User: The target is a DUF4358 domain-containing protein from Bacillales: MADEMLERVKQPMLIEMKIDQLKDTYGLDPALLEEFTVRYPLMNVKTNEIAIFKVKDEKEIATVKLAIEKRATVVQKQFEFYLPDQYENAKNYKIITNGKYVLFLISESADELGKAFSTFFKTS
The starting design is a 65-residue minibinder: NSEEEEEAEEALSRLIDNVAEDIRSGIRILAEASDEHREEVAEDLMRQIRAHRELMRERARRRAQ
How does it sit?

Advisor: Two binder helices lie against target loops. The first touches target L42, M43, N44, F81 and Y82, and the second meets target M13, M43, V45, K46, Y82 and L83. All structures and binding outcomes here are computed predictions, not measurements.

User: The first trial on the binder is L15->F + D22->S + H37->F + V41->L. What happens?

Advisor: Originally, L15 touches target F81 and Y82, D22 hydrogen-bonds to target N44, and H37 and V41 meet target M13 and M43 respectively. The set is predicted to weaken binding greatly. No reliable pose emerges to single out a cause.

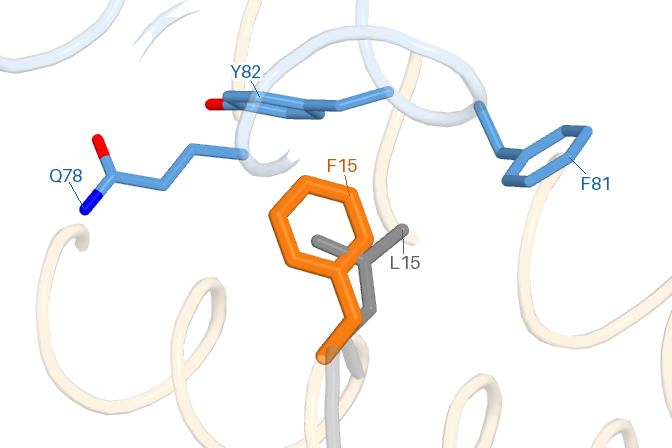
L15->F overlaid on the earlier pose near target Q78, F81 and Y82, with the old side chain gray, the new orange and target residues blue. Throughout, dashed lines are the polar contacts of just the one model drawn; a bond that most other predictions lack is treated as absent in the text.

User: What about D44->I + Q48->K?

Advisor: Both old residues touch target V45, and D44 also meets target M43 and forms a salt bridge with target K46. The predicted loss is large, with no dependable placement. Removing an acid while adding a lysine may repel target K46.

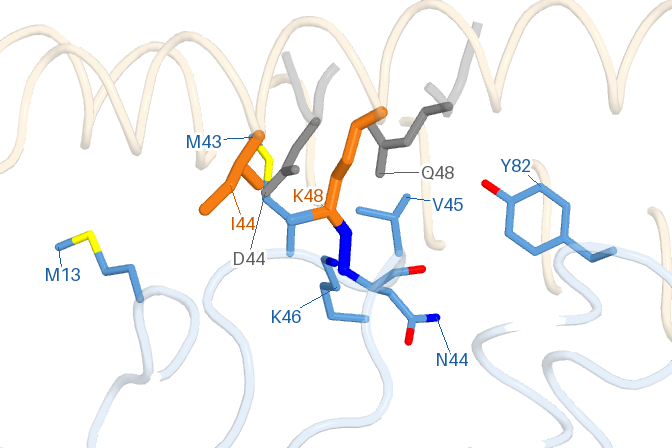
D44->I + Q48->K beside target M43, V45 and K46.

User: And L15->G + L45->A?

Advisor: L15 rests against target F81 and Y82, while L45 grazes target M43. This is a predicted loss, and the pose becomes uncertain. Both substitutions remove nonpolar surface, and glycine may loosen the helix.

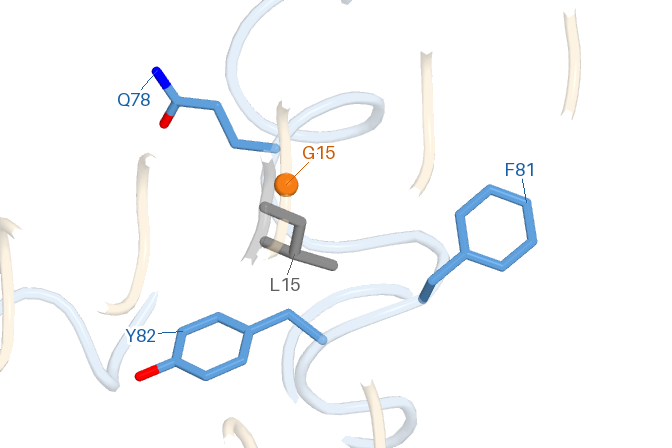
L15->G near target F81 and Y82.

User: How does V19->S + I29->Y + H37->K + V41->L fare?

Advisor: V19 contacts target Y82, while I29, H37 and V41 together cover target M13, L42 and M43. The combination is predicted to weaken binding sharply. It has no convincing pose, possibly because several nonpolar contacts change at once.

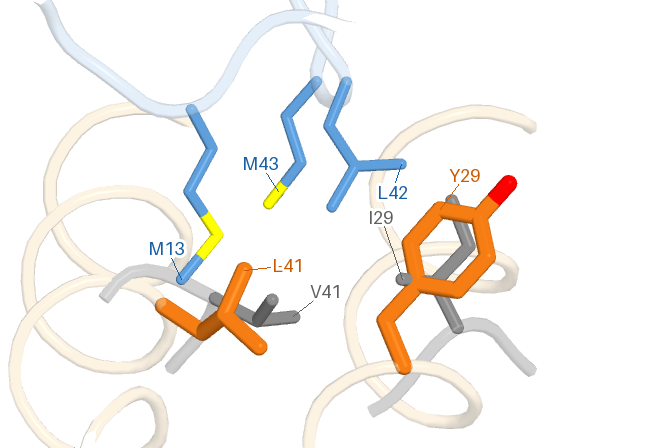
I29->Y + V41->L with target M13, L42 and M43.

User: What does E40->A + V41->D do?

Advisor: E40 lies against target M13 and hydrogen-bonds to its backbone, and V41 touches target M43. A large predicted loss follows, leaving the placement unclear. Alanine cannot make that bond, and aspartate probably suits the methionine surface poorly.

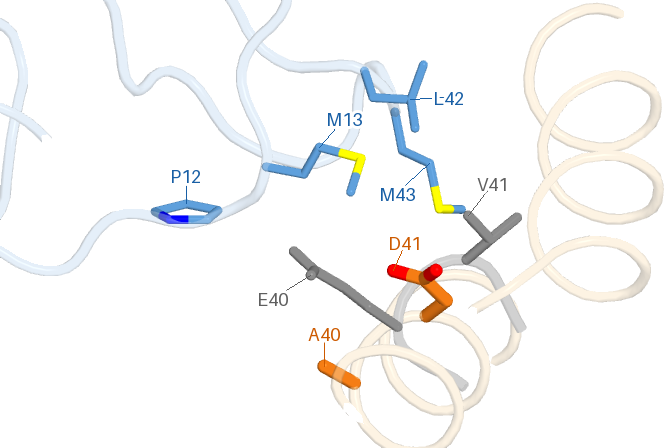
E40->A + V41->D near target M13 and M43.

User: And L45->E + R47->E?

Advisor: L45 skims target M43, and R47 contacts target V45 and L83, near the similarly charged target K46. The pair is predicted to weaken binding greatly, without a trustworthy pose. Lost packing or a partly buried charge may outweigh any relief from repulsion.

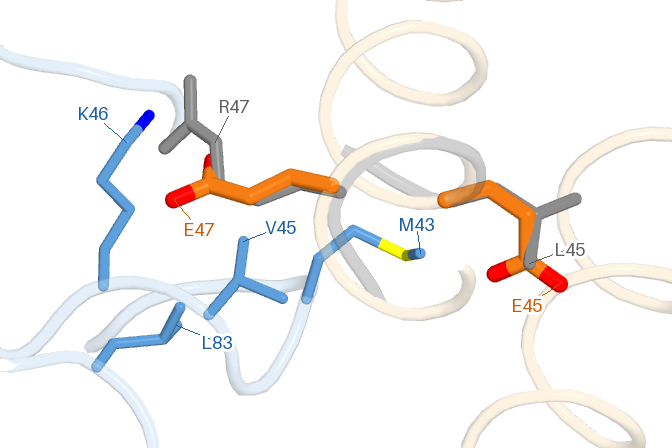
L45->E + R47->E overlaid on the earlier pose, with target M43, V45, K46 and L83.

User: What of D22->E + E40->R + D44->P + L45->M?

Advisor: The three acids bond to target N44, M13 and K46 respectively, while L45 is marginal. The predicted loss is large, and no clear pose remains. Proline may disrupt the second helix, and arginine may repel target K46.

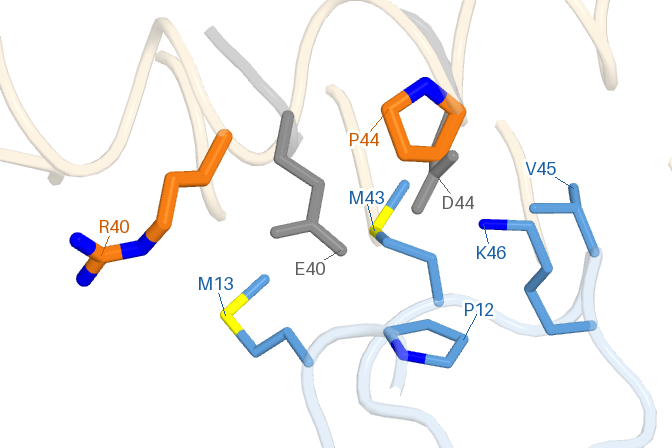
E40->R + D44->P overlaid on the earlier pose, with target M13, M43 and K46.

User: How about Q48->M + E54->R?

Advisor: Q48 touches target V45, and E54 has no stable partner. This trial is predicted to strengthen binding and replaces the start as the working design. M48 spans target M43, N44 and V45, while R54 hydrogen-bonds to the backbone of target Y82. Flexible nonpolar packing, the new bond or both could be responsible.

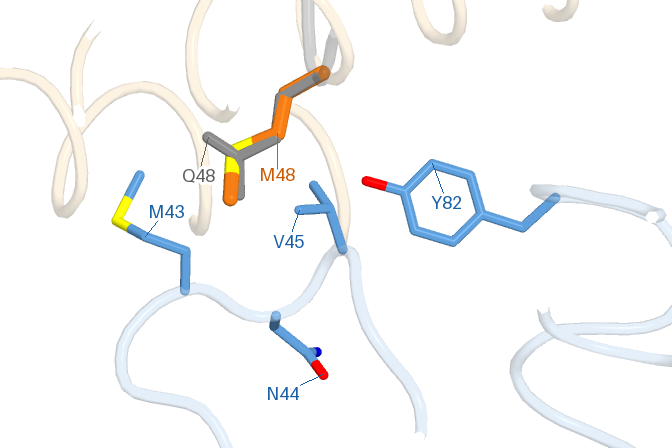
Q48->M among target M43, N44, V45 and Y82.

User: From there, M48->A + L55->Y?

Advisor: M48 covers target M43 through V45, and L55 brushes target F81 and Y82. The result is a large predicted loss with an uncertain pose. Alanine may leave a gap, or tyrosine may crowd the target's rings.

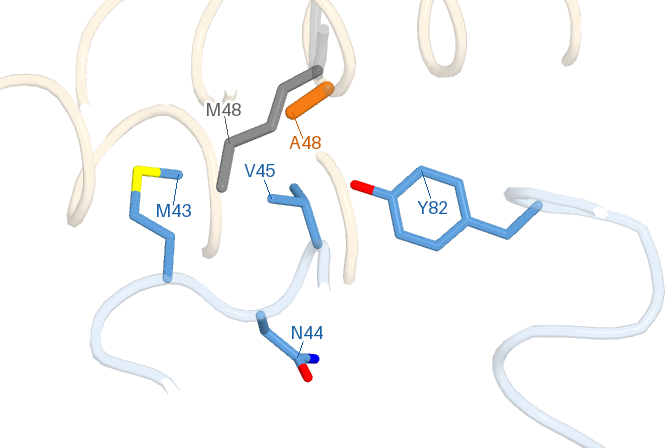
M48->A near target M43, N44 and V45.

User: And L15->W + G26->I + R47->L + R54->L?

Advisor: L15 meets target F81 and Y82, G26 grazes target M43, R47 sits near target K46, and R54 bonds to target Y82. These substitutions are predicted to weaken binding severely. No reliable placement results, perhaps because of added bulk on the first helix or the missing hydrogen bond.

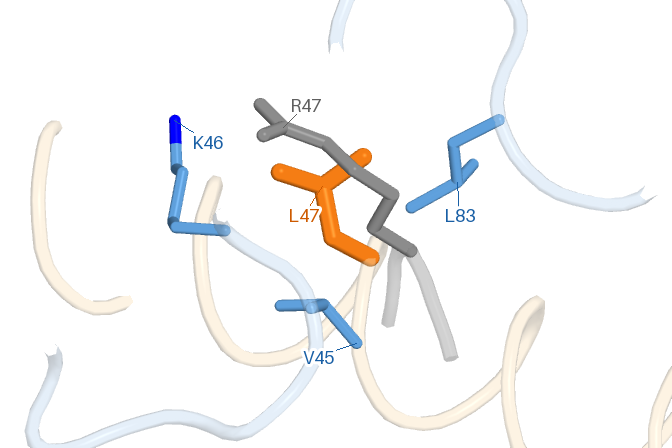
R47->L beside target V45, K46 and L83.

User: What happens with N18->R + E58->Q?

Advisor: Neither old residue contacts the target consistently. The pair gives a predicted gain and joins the working design. R18 lies against target Q78 and hydrogen-bonds to its backbone, while Q58 makes no lasting contact. Arginine's reach is a plausible explanation, though its effect is not isolated.

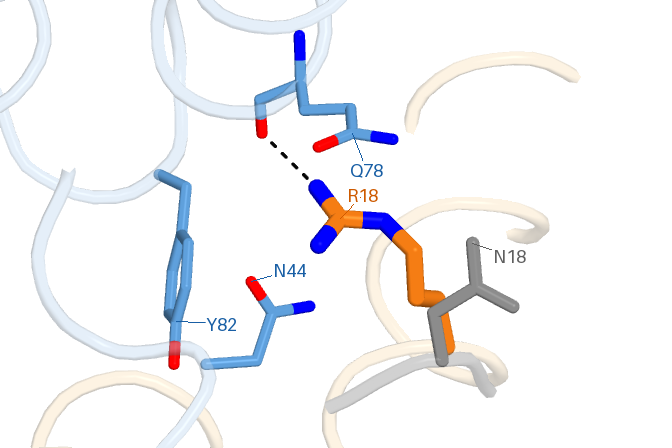
N18->R with target N44, Q78 and Y82.

User: What about H37->N + D44->F?

Advisor: H37 touches target M13, and D44 meets target M43 and V45 while pairing with target K46. This is predicted to weaken binding. N37 still touches target M13, now joined by binder V41, and F44 contacts target P12, M43, V45 and K46. However, the salt bridge disappears, and binder D22 and M48 stop packing against target N44, which may cost more than the ring adds.

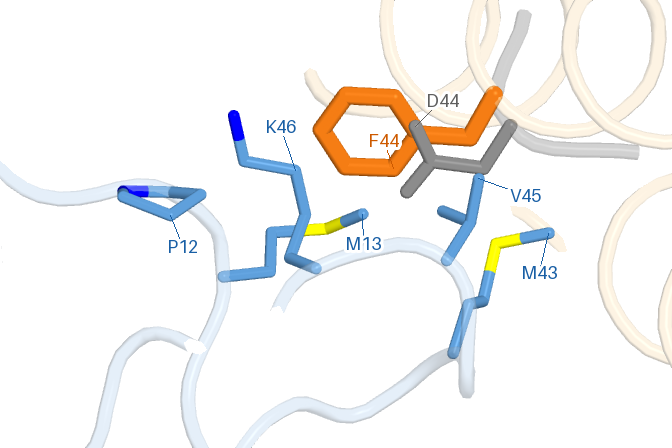
D44->F among target P12, M43, V45 and K46.

User: And R18->L + R47->Q + M48->F + A51->L?

Advisor: R18 bonds to target Q78, R47 meets target V45 and L83, M48 covers target M43 through V45, and A51 touches target Y82. The predicted loss is large, with no credible pose. Leucine cannot make arginine's bond, and bulkier residues at 48 and 51 may not fit.

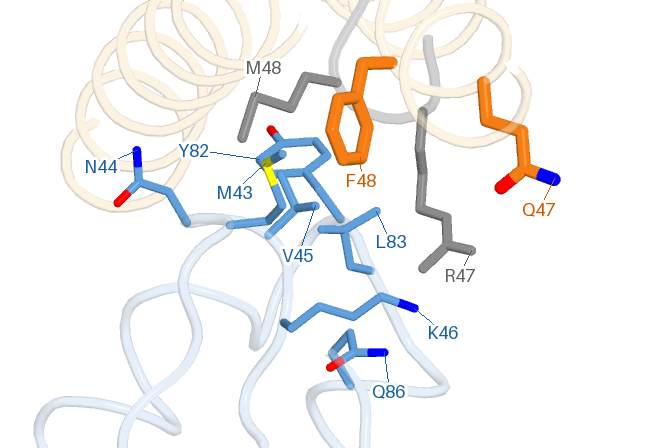
R47->Q + M48->F near target M43, V45, Y82 and L83.

User: How does D22->M + E40->Y fare?

Advisor: D22 hydrogen-bonds to target N44. E40 bonds to the backbone of target M13 and, in this design, pairs with target K46. The trial is predicted to weaken binding greatly. M22 touches target N44 and Y82, and binder R54 gains a bond to the backbone of target F81, but Y40 finds no stable partner. Binder R18 also releases target Q78, and binder D44 loses its salt bridge. The new contacts apparently cannot replace those polar links.

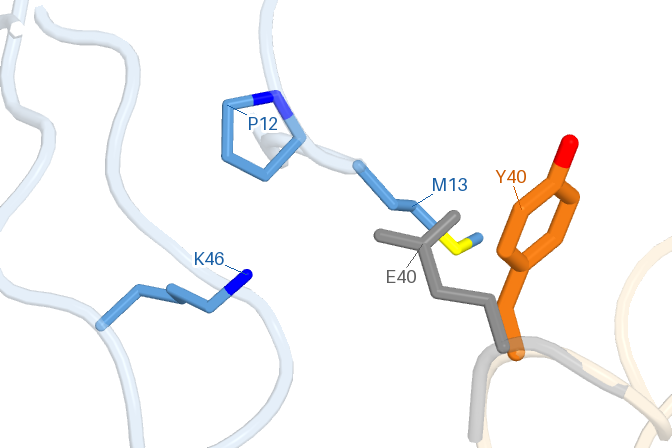
E40->Y near target P12, M13 and K46.

User: What of E40->P + D44->E + M48->L + L55->I?

Advisor: Both acids pair with target K46, E40 also holds target M13, M48 spans target M43 through V45, and L55 skims target F81 and Y82. A large predicted loss results, and the placement is unresolved. Proline may distort the helix, obscuring the milder substitutions' effects.

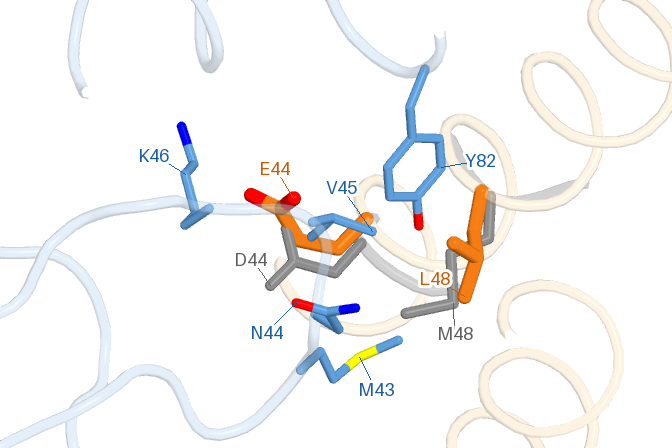
D44->E + M48->L beside target M43, N44, V45 and K46.

User: And N1->S + I27->R + H37->N + M56->R?

Advisor: Only H37 has a steady contact, with target M13. The set is predicted to strengthen binding and is carried forward. N37 keeps that contact, binder V41 now shares it, and the other new residues stay unengaged. These contacts do little to explain the gain, but it suggests that D44->F drove the earlier loss alongside H37->N.

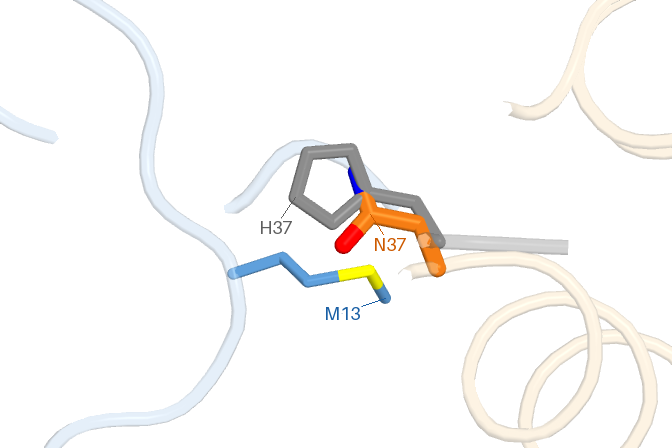
H37->N beside target M13.

User: Which design comes out best?

Advisor: The one carrying N1->S + N18->R + I27->R + H37->N + Q48->M + E54->R + M56->R + E58->Q, a large predicted gain over the start: SSEEEEEAEEALSRLIDRVAEDIRSGRRILAEASDENREEVAEDLMRMIRAHRRLRRQRARRRAQ

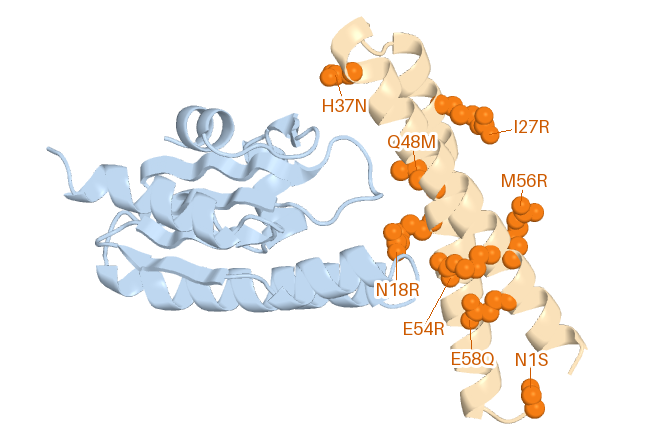
The final complex, with the target pale blue, the binder pale orange and substituted side chains as orange spheres.

User: So what does this target want from a binder?

Advisor: The predictions favor nonpolar packing on two patches: binder L15, V19 and small A51 against the target's F81 and Y82 region, and binder I29, V41 and flexible M48 along target L42 through V45. Around these, they favor keeping binder acids D22, E40 and D44 for target N44, the M13 backbone and K46 respectively. Long hydrogen-bond donors, binder R18 and R54, reach the backbone at target Q78 and Y82.

They disfavor removing those acids, putting proline in the second helix, adding charge to nonpolar contacts, and replacing binder M48 with alanine, leucine or phenylalanine. Every trial combines substitutions, so each single-position preference remains an inference.